# Reshaping an antibody interface with a deaminase domain

The target is a CMP/dCMP-type deaminase domain-containing protein from Actinomycetota.

Target sequence: MSTAGRAPQRTDWDRYFLNLARETATRSNCVRRQHGSVIVKNRRIRSTGYNGPPSGHPHCSDGGCPRAQSETPSGWAYDACVAIHAEANAILYSSPEEREGATIYITGVPCFGCAKLIANSGIEEVVAEGETYGDWDRVYNFLLNSQVRVRLL

Starting antibody Fv, numbered sequentially along each chain: VH: EVQLVESGGALVQPGRSLRLSCAASGFTFEDENMHWVRQAPGKGLEWVSGIRVNGGPIGYADSVKGRFTISRDNAKNSLYLQVNSLRAEDTALYYCVKEGIIYDFREKKEILDVYWGQGTLVTVSS VL: DIVMTQFPLSLPVTPGEPASISCRSSQSLHKRGWGNLLDWYLQKPGQSPQLLIYLASNRASGVPDRFSGSGSGTDFTLKISRVEAEDVGVYYCMQSLNGQTFGQGTRLEIK

Computed backbone of the complex, before any changes:
Amino acid sequence: MSTAGRAPQRTDWDRYFLNLARETATRSNCVRRQHGSVIVKNRRIRSTGYNGPPSGHPHCSDGGCPRAQSETPSGWAYDACVAIHAEANAILYSSPEEREGATIYITGVPCFGCAKLIANSGIEEVVAEGETYGDWDRVYNFLLNSQVRVRLL
Amino acid sequence: EVQLVESGGALVQPGRSLRLSCAASGFTFEDENMHWVRQAPGKGLEWVSGIRVNGGPIGYADSVKGRFTISRDNAKNSLYLQVNSLRAEDTALYYCVKEGIIYDFREKKEILDVYWGQGTLVTVSS
Amino acid sequence: DIVMTQFPLSLPVTPGEPASISCRSSQSLHKRGWGNLLDWYLQKPGQSPQLLIYLASNRASGVPDRFSGSGSGTDFTLKISRVEAEDVGVYYCMQSLNGQTFGQGTRLEIK
């Protein structure tokens, strides 16, 4: 087993940080969808977040999420979910200095509420993957008009 | 169709205050950046102030800083400019301007959309 | 404070001939991820200004392809390949990197 002198294939930076966001997502207790996010500046992670209930609430896997106990179709009663989105948690648990001029990587496209947080956070770029939704055009344009670049991979 | 209707311009004495308003229709007001731009008679364009979709000011021209305040009320589709301590050099036609980026998903490019109102005249004279 | 300088300030042209207007900024207008934050406007007589070119080189919706923009950093040019009578008015460049600043304007007239 000798591969001395052969350089490994290196993941580009965007894929690398999205993969780290996916690893962060594995800590989520949400029974419907797991999401992760990382805030990056100068190629160093400044904050991480995954979706989950507010501090002190029961976990979704422990019956703390009304949507998880509901037989409601996916997309219905989304407002009944107490979980905080991954990107919101990443922003919340970062300092303003760490996120000024930073890029946020998200395993899904942000909702309008999270886009508003991103727009006022000092973050200058969103890199996201995942499926878009019907109102995504408006959210995309809101971020651009807030001078936040958006890249979908 | 987009409409921007400015109001509140008047003939006033130096040192007085006015509140300029811009009533917007024909688009989703809260999704657009808004600006005030003025043009003194026979002169060029001067940006006065702007306000982002998220409500924070873009900034103010140095000539009006500390005297003018931009604001928006998304519930009323209205843009405002409070103009205080007016001077003769503030005499101008004041335009309300909307600007926004729209991504065209068919052509996969960003399009800047800009619309100007007809303006409201402020005259400062003793 | 970004200063925008246009030249010429007055531009008489013969219909059908090309025209060129220059704009210079006191500092680079390039912003990472966005390009050059330089726009061109036309104000026709008695009208409000209208956008012609944004981000140095993109034509706004409905603007004829005889209008083109070029340049980067501090030096920008608006070209009209073939001037028509409807092109009469005052042309302004505008930076949007830090607030907005308009150039002095270039009055284009048919001679």

All structures and binding changes here are computed predictions, unconfirmed by measurement.

## CDR-L1 and CDR-H3

The first variant is VH Ile102Thr + VL Gly33Leu + VL Leu97Arg. Ile102 grazes target Asn141, the Gly33 backbone hydrogen-bonds to target Arg149, and Leu97 has no stable contact. Together these substitutions should strengthen binding, and they are kept.

Leu33 packs against target Glu124, Glu125 and Arg149, while VL Arg32 gains a salt bridge to Glu124. VH Asn54 trades a hydrogen bond with target Asn120 for packing on Phe142. Thr102 and Arg97 add no contacts, so leucine filling empty space is a plausible, though unisolated, cause.

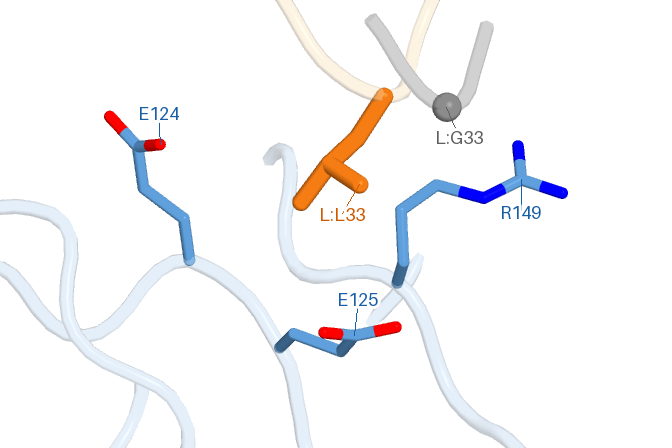
VL Gly33Leu beside Glu124, Glu125 and Arg149, with the old side chain gray, the new one orange and target residues blue. Here and below, any dashes link polar atoms that lie close in one sampled model; the text follows the consensus of the predictions, so the two can differ.

Next comes VH Arg52Asn + VH Ile101Thr + VH Tyr103Leu + VL Arg32Asn. On the target, Arg52 rests on Gln147, Ile101 on Leu144 and Tyr103 on Tyr140, with the latter two making backbone hydrogen bonds to Asn145 and Asn141, respectively. Arg32 bonds to Glu124 and the Gly101 backbone. The predicted effect, against the best design so far, is a large reduction in binding.

No reliable pose emerges. Losing charge, hydrophobic surface and an aromatic ring together may be too much.

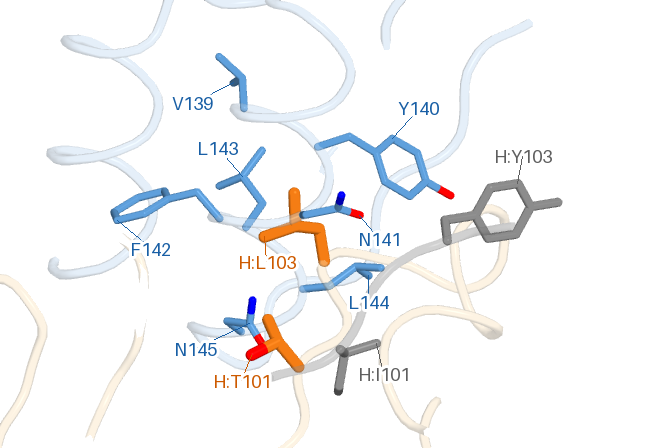
VH Ile101Thr + Tyr103Leu overlaid on the earlier pose, near target Tyr140, Asn141, Leu144 and Asn145.

In VH Gly56Asn + VH Thr102Glu + VH Phe105Tyr + VL Trp34Arg, the first two original residues skim target Asn120 and Asn141. Phe105 lies against target Asp137 and Tyr140, and Trp34 covers Leu144 and Gln147 through Arg149. The set is predicted to weaken binding sharply.

The complex cannot be modelled confidently. One suspect is Arg34, which replaces a broad ring with a positive charge near target Arg149.

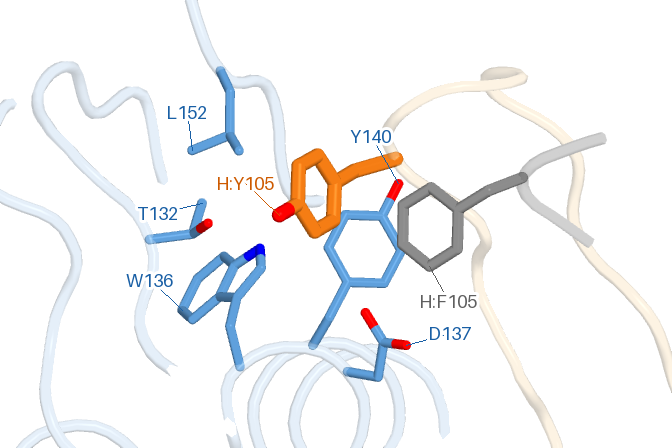
VH Phe105Tyr overlaid on the earlier pose, near target Trp136, Asp137 and Tyr140.

VH Asp31Gly + VH Ile101Leu + VH Tyr103Ile + VL Arg32Ser alters the residue salt-bridged to target Arg138, those packed on Leu144 and Tyr140, and the partner of Glu124. My read: probably a large loss in predicted affinity.

Again the pose is uncertain. Removing both salt-bridging side chains and the ring is likelier to matter than the conservative change at 101.

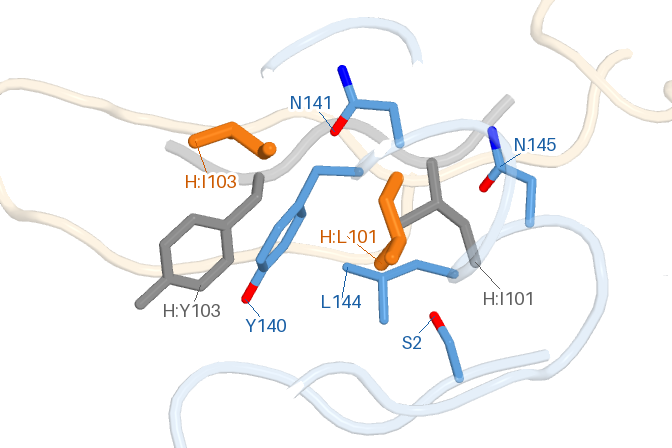
VH Tyr103Ile + Ile101Leu beside target Tyr140, Asn141, Leu144 and Asn145.

## Around target Glu124

VH Gly100Ala + VL Arg32Phe replaces a glycine brushing target Asn145 and the arginine holding Glu124 and Gly101. It yields a binder predicted to grip less firmly than the best design so far.

Ala100 remains marginal, and VH Arg52 gains a hydrogen bond to the Asn145 backbone. Phe32, however, finds no lasting partner, and VL Leu33 slips off Glu124. An uncharged ring probably suits this acidic spot poorly.

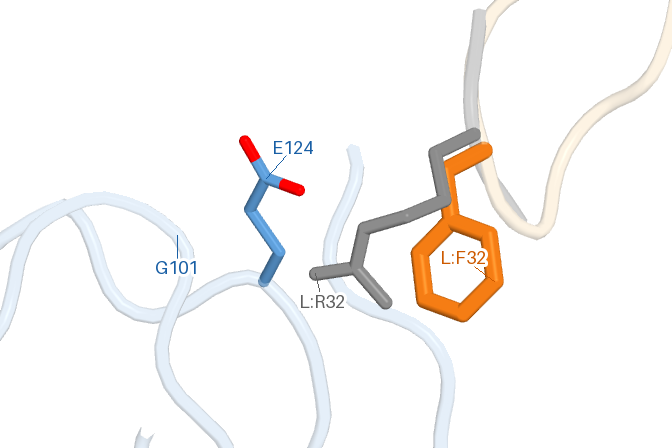
VL Arg32Phe near target Gly101 and Glu124.

VH Glu110Ile + VL Arg32Lys changes that arginine again, along with a glutamate that packs on target Leu144 and pairs with Arg149. Binding is expected to increase, and both substitutions carry forward.

Lys32 retains the Glu124 salt bridge without the Gly101 bond, while Ile110 only grazes Arg149. VH Tyr103 gains packing on Leu144, and VL Trp34 leaves target Val148. Less charge beside hydrophobic Leu144 may help, but the contacts do not clearly explain the gain.

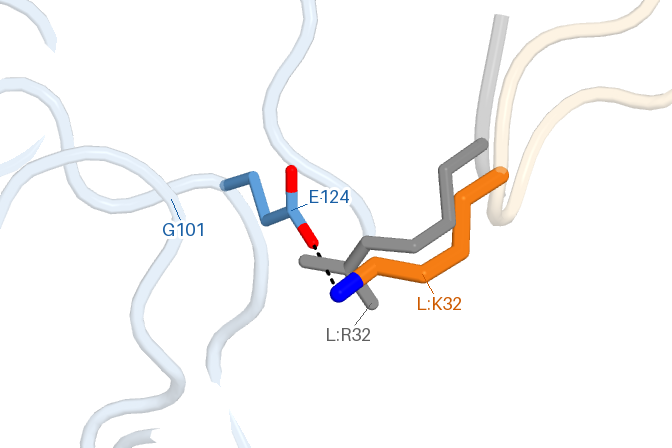
VL Arg32Lys near target Gly101 and Glu124.

VH Ile110Pro + VL Lys32Arg + VL Leu33Arg revisits the light touch on target Arg149, the Glu124 salt bridge and the leucine packed across Glu124, Glu125 and Arg149. When it is applied, contact with the target should weaken greatly.

No dependable pose results. Arg32 was tolerated earlier, so suspicion falls on proline distorting CDR-H3 or Arg33 repelling Arg149.

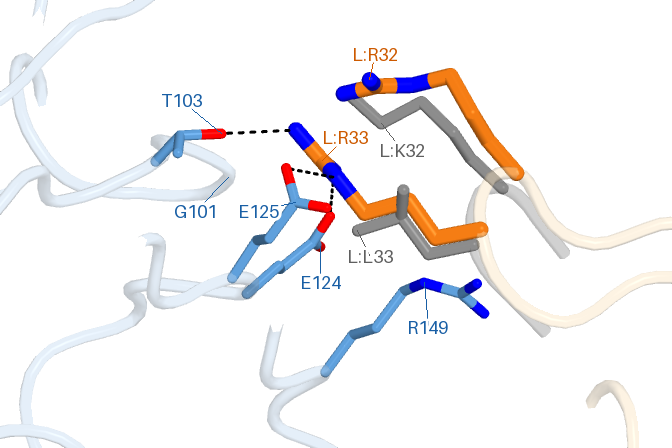
VL Leu33Arg + Lys32Arg beside target Glu124, Glu125 and Arg149.

In VH Val53Thr + VL Lys32His, the outgoing valine sits against target Phe142 and Asn145, and the lysine pairs with Glu124. The computed effect on binding is a steep reduction.

Thr53 keeps Phe142 but loses Asn145, and His32 hardly reaches Glu124. Histidine is shorter than lysine and mostly neutral, which likely costs the salt bridge; threonine's polarity may add to the loss.

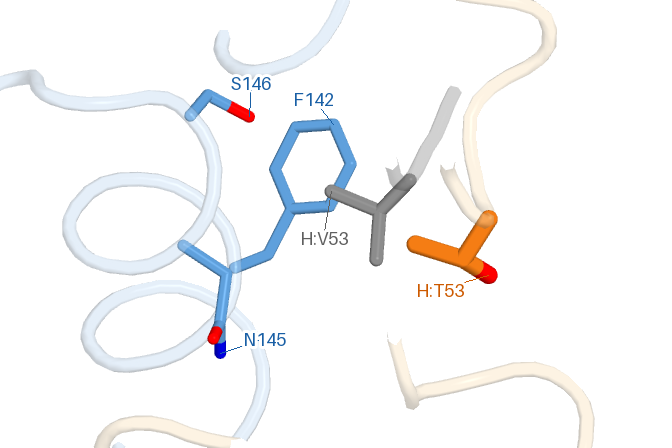
VH Val53Thr beside target Phe142, Asn145 and Ser146.

## Along the target's Tyr140–Asn145 helix

VH Glu99Asp + VH Gly100Thr + VL Lys31Leu changes residues with only glancing contacts: the VH pair with target Asn145, and Lys31 with Gln147. It is predicted to weaken binding severely.

The placement becomes uncertain, which such faint contacts cannot explain. These residues may support loop shape.

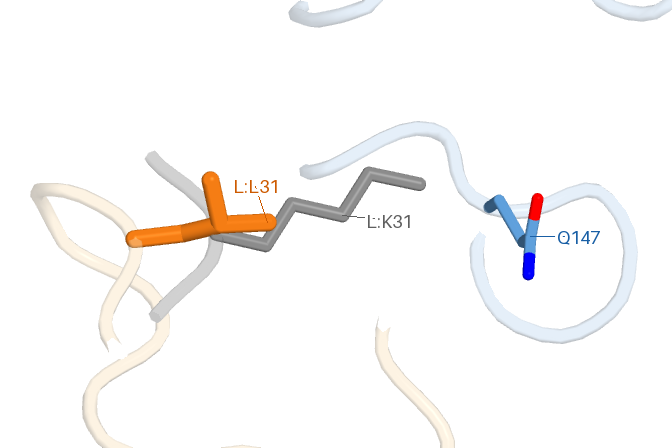
VL Lys31Leu overlaid on the earlier pose, near target Gln147.

VH Gly56Lys + VH Tyr103Phe replaces the glycine skimming target Asn120 and the tyrosine lying on Tyr140 and Leu144. My read: probably no real difference in predicted affinity, so neither is adopted here.

Lys56 stays peripheral, and Phe103 preserves the packing and the backbone bond to Asn141. The tyrosine hydroxyl appears dispensable.

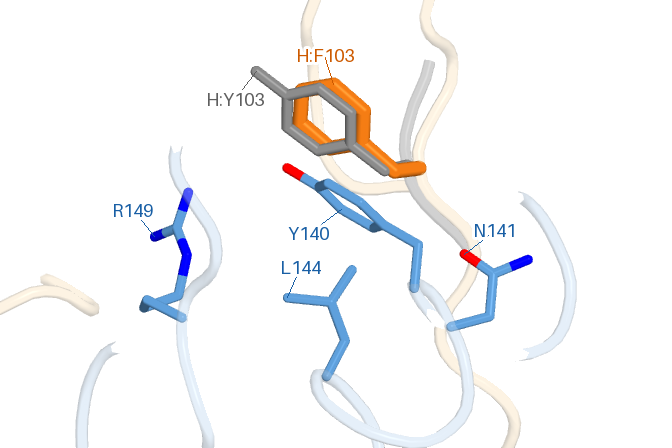
VH Tyr103Phe beside target Tyr140, Asn141 and Leu144.

VH Gly100Asn + VH Ile101Leu alters the glycine near target Asn145 and the isoleucine packed on Leu144 and Asn145. The resulting binder is modelled to grip more firmly and becomes the best design so far.

Asn100 hydrogen-bonds to Asn145, and Leu101 preserves isoleucine's contacts, although VH Tyr103 loses Leu144. The added amide may help by making a bond that alanine could not.

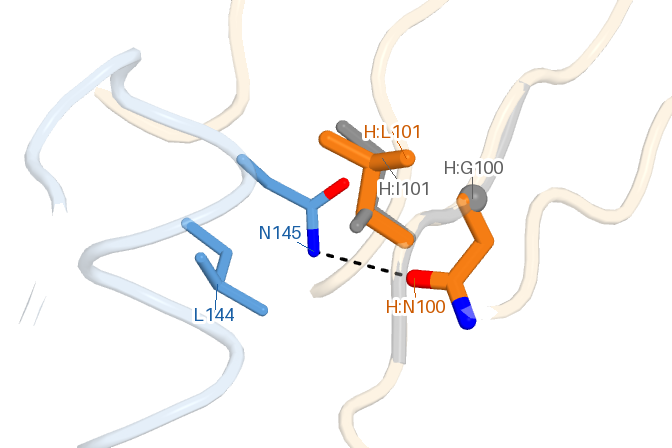
VH Ile101Leu + Gly100Asn beside target Leu144 and Asn145.

## The rim and the ends of the interface

VL Asn58Asp + VL Asn98Lys replaces two residues without persistent target contacts. Binding is expected to stay level, and the pair is dropped.

Neither new side chain engages the target, so their charges probably face solvent.

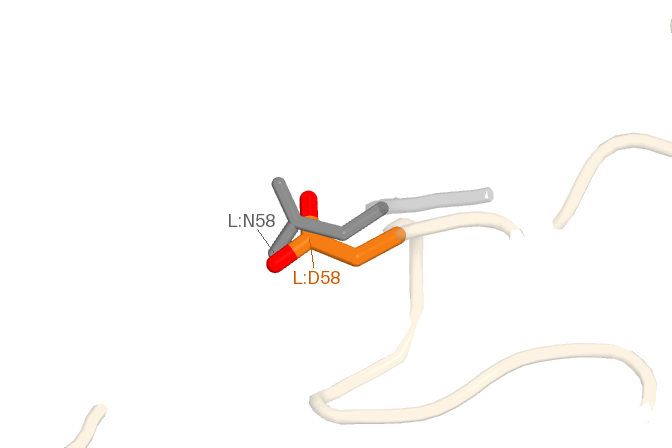
VL Asn58Asp, with no target residue close enough to draw.

VH Glu32Asn + VH Gly55Leu + VH Gly56Lys + VH Asp113Thr also changes positions that currently lack stable contacts. With it, binding should strengthen, and all four are retained.

Only Lys56 reaches the target, brushing Asn120, and it brought no evident gain in its earlier pairing. The contacts leave this result unexplained.

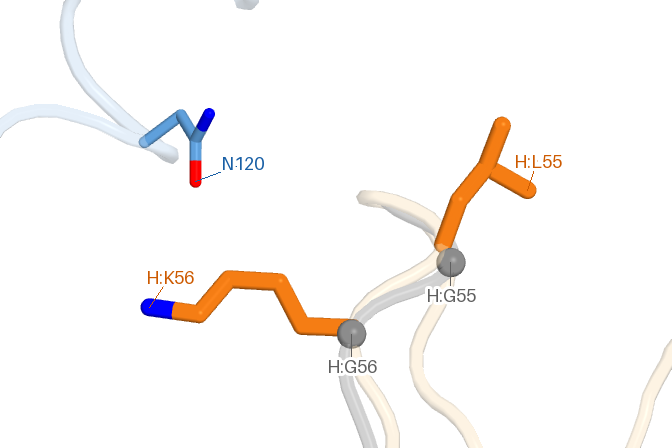
VH Gly56Lys + Gly55Leu near target Asn120.

In VH Leu101Ile + VH Phe105Leu + VL Leu33Phe, the original residues pack, respectively, on target Leu144 and Asn145, on Asp137 and Tyr140, and across Glu124, Glu125 and Arg149. The predicted effect is a large reduction in binding.

Ile101 and Phe33 keep those contacts, but Leu105 disengages. VH Ile110 loses the packing it had acquired on Leu144, and VL Lys32 loses its salt bridge. Leucine may lack the ring's reach, and bulky Phe33 may displace its neighbor.

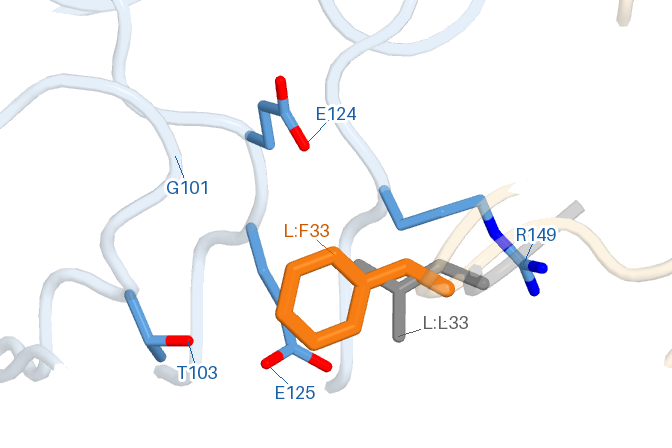
VL Leu33Phe beside target Glu124, Glu125 and Arg149.

## What the target asks of a binder

The overall best design is the one completed by VH Glu32Asn + Gly55Leu + Gly56Lys + Asp113Thr. It has a confidently modelled interface and is predicted to bind far better than the start.

Its sequence: VH: EVQLVESGGALVQPGRSLRLSCAASGFTFEDNNMHWVRQAPGKGLEWVSGIRVNLKPIGYADSVKGRFTISRDNAKNSLYLQVNSLRAEDTALYYCVKENLTYDFREKKIILTVYWGQGTLVTVSS VL: DIVMTQFPLSLPVTPGEPASISCRSSQSLHKKLWGNLLDWYLQKPGQSPQLLIYLASNRASGVPDRFSGSGSGTDFTLKISRVEAEDVGVYYCMQSRNGQTFGQGTRLEIK

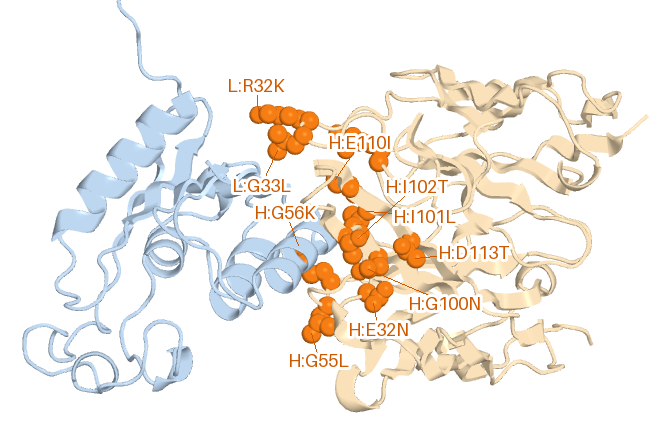
The final complex, with the target pale blue, the binder pale orange and side chains that differ from the start as orange spheres.

The predictions favor hydrophobic cover over the target's helix: aromatic rings at VH 103 and 105 against Tyr140, leucine or isoleucine at VH 101 against Leu144, and VH Val53 against Phe142. VH Ile110 and VL Trp34 also cover Leu144. VH Asn33 and the VH 101 backbone hydrogen-bond to Asn145; asparagine at VH 100 is also favored, though its bond does not persist in the final model.

At the edges, they favor acidic VH Glu30 and Asp31 facing target Arg138, VH Arg52 on Gln147, lysine or arginine at VL 32 facing Glu124, and leucine at VL 33 across Glu124, Glu125 and Arg149.

They argue against removing those rings, neutralizing VL 32, putting arginine at VL 33 or 34, or placing proline at VH 110. Because substitutions came in groups, each preference remains an inference.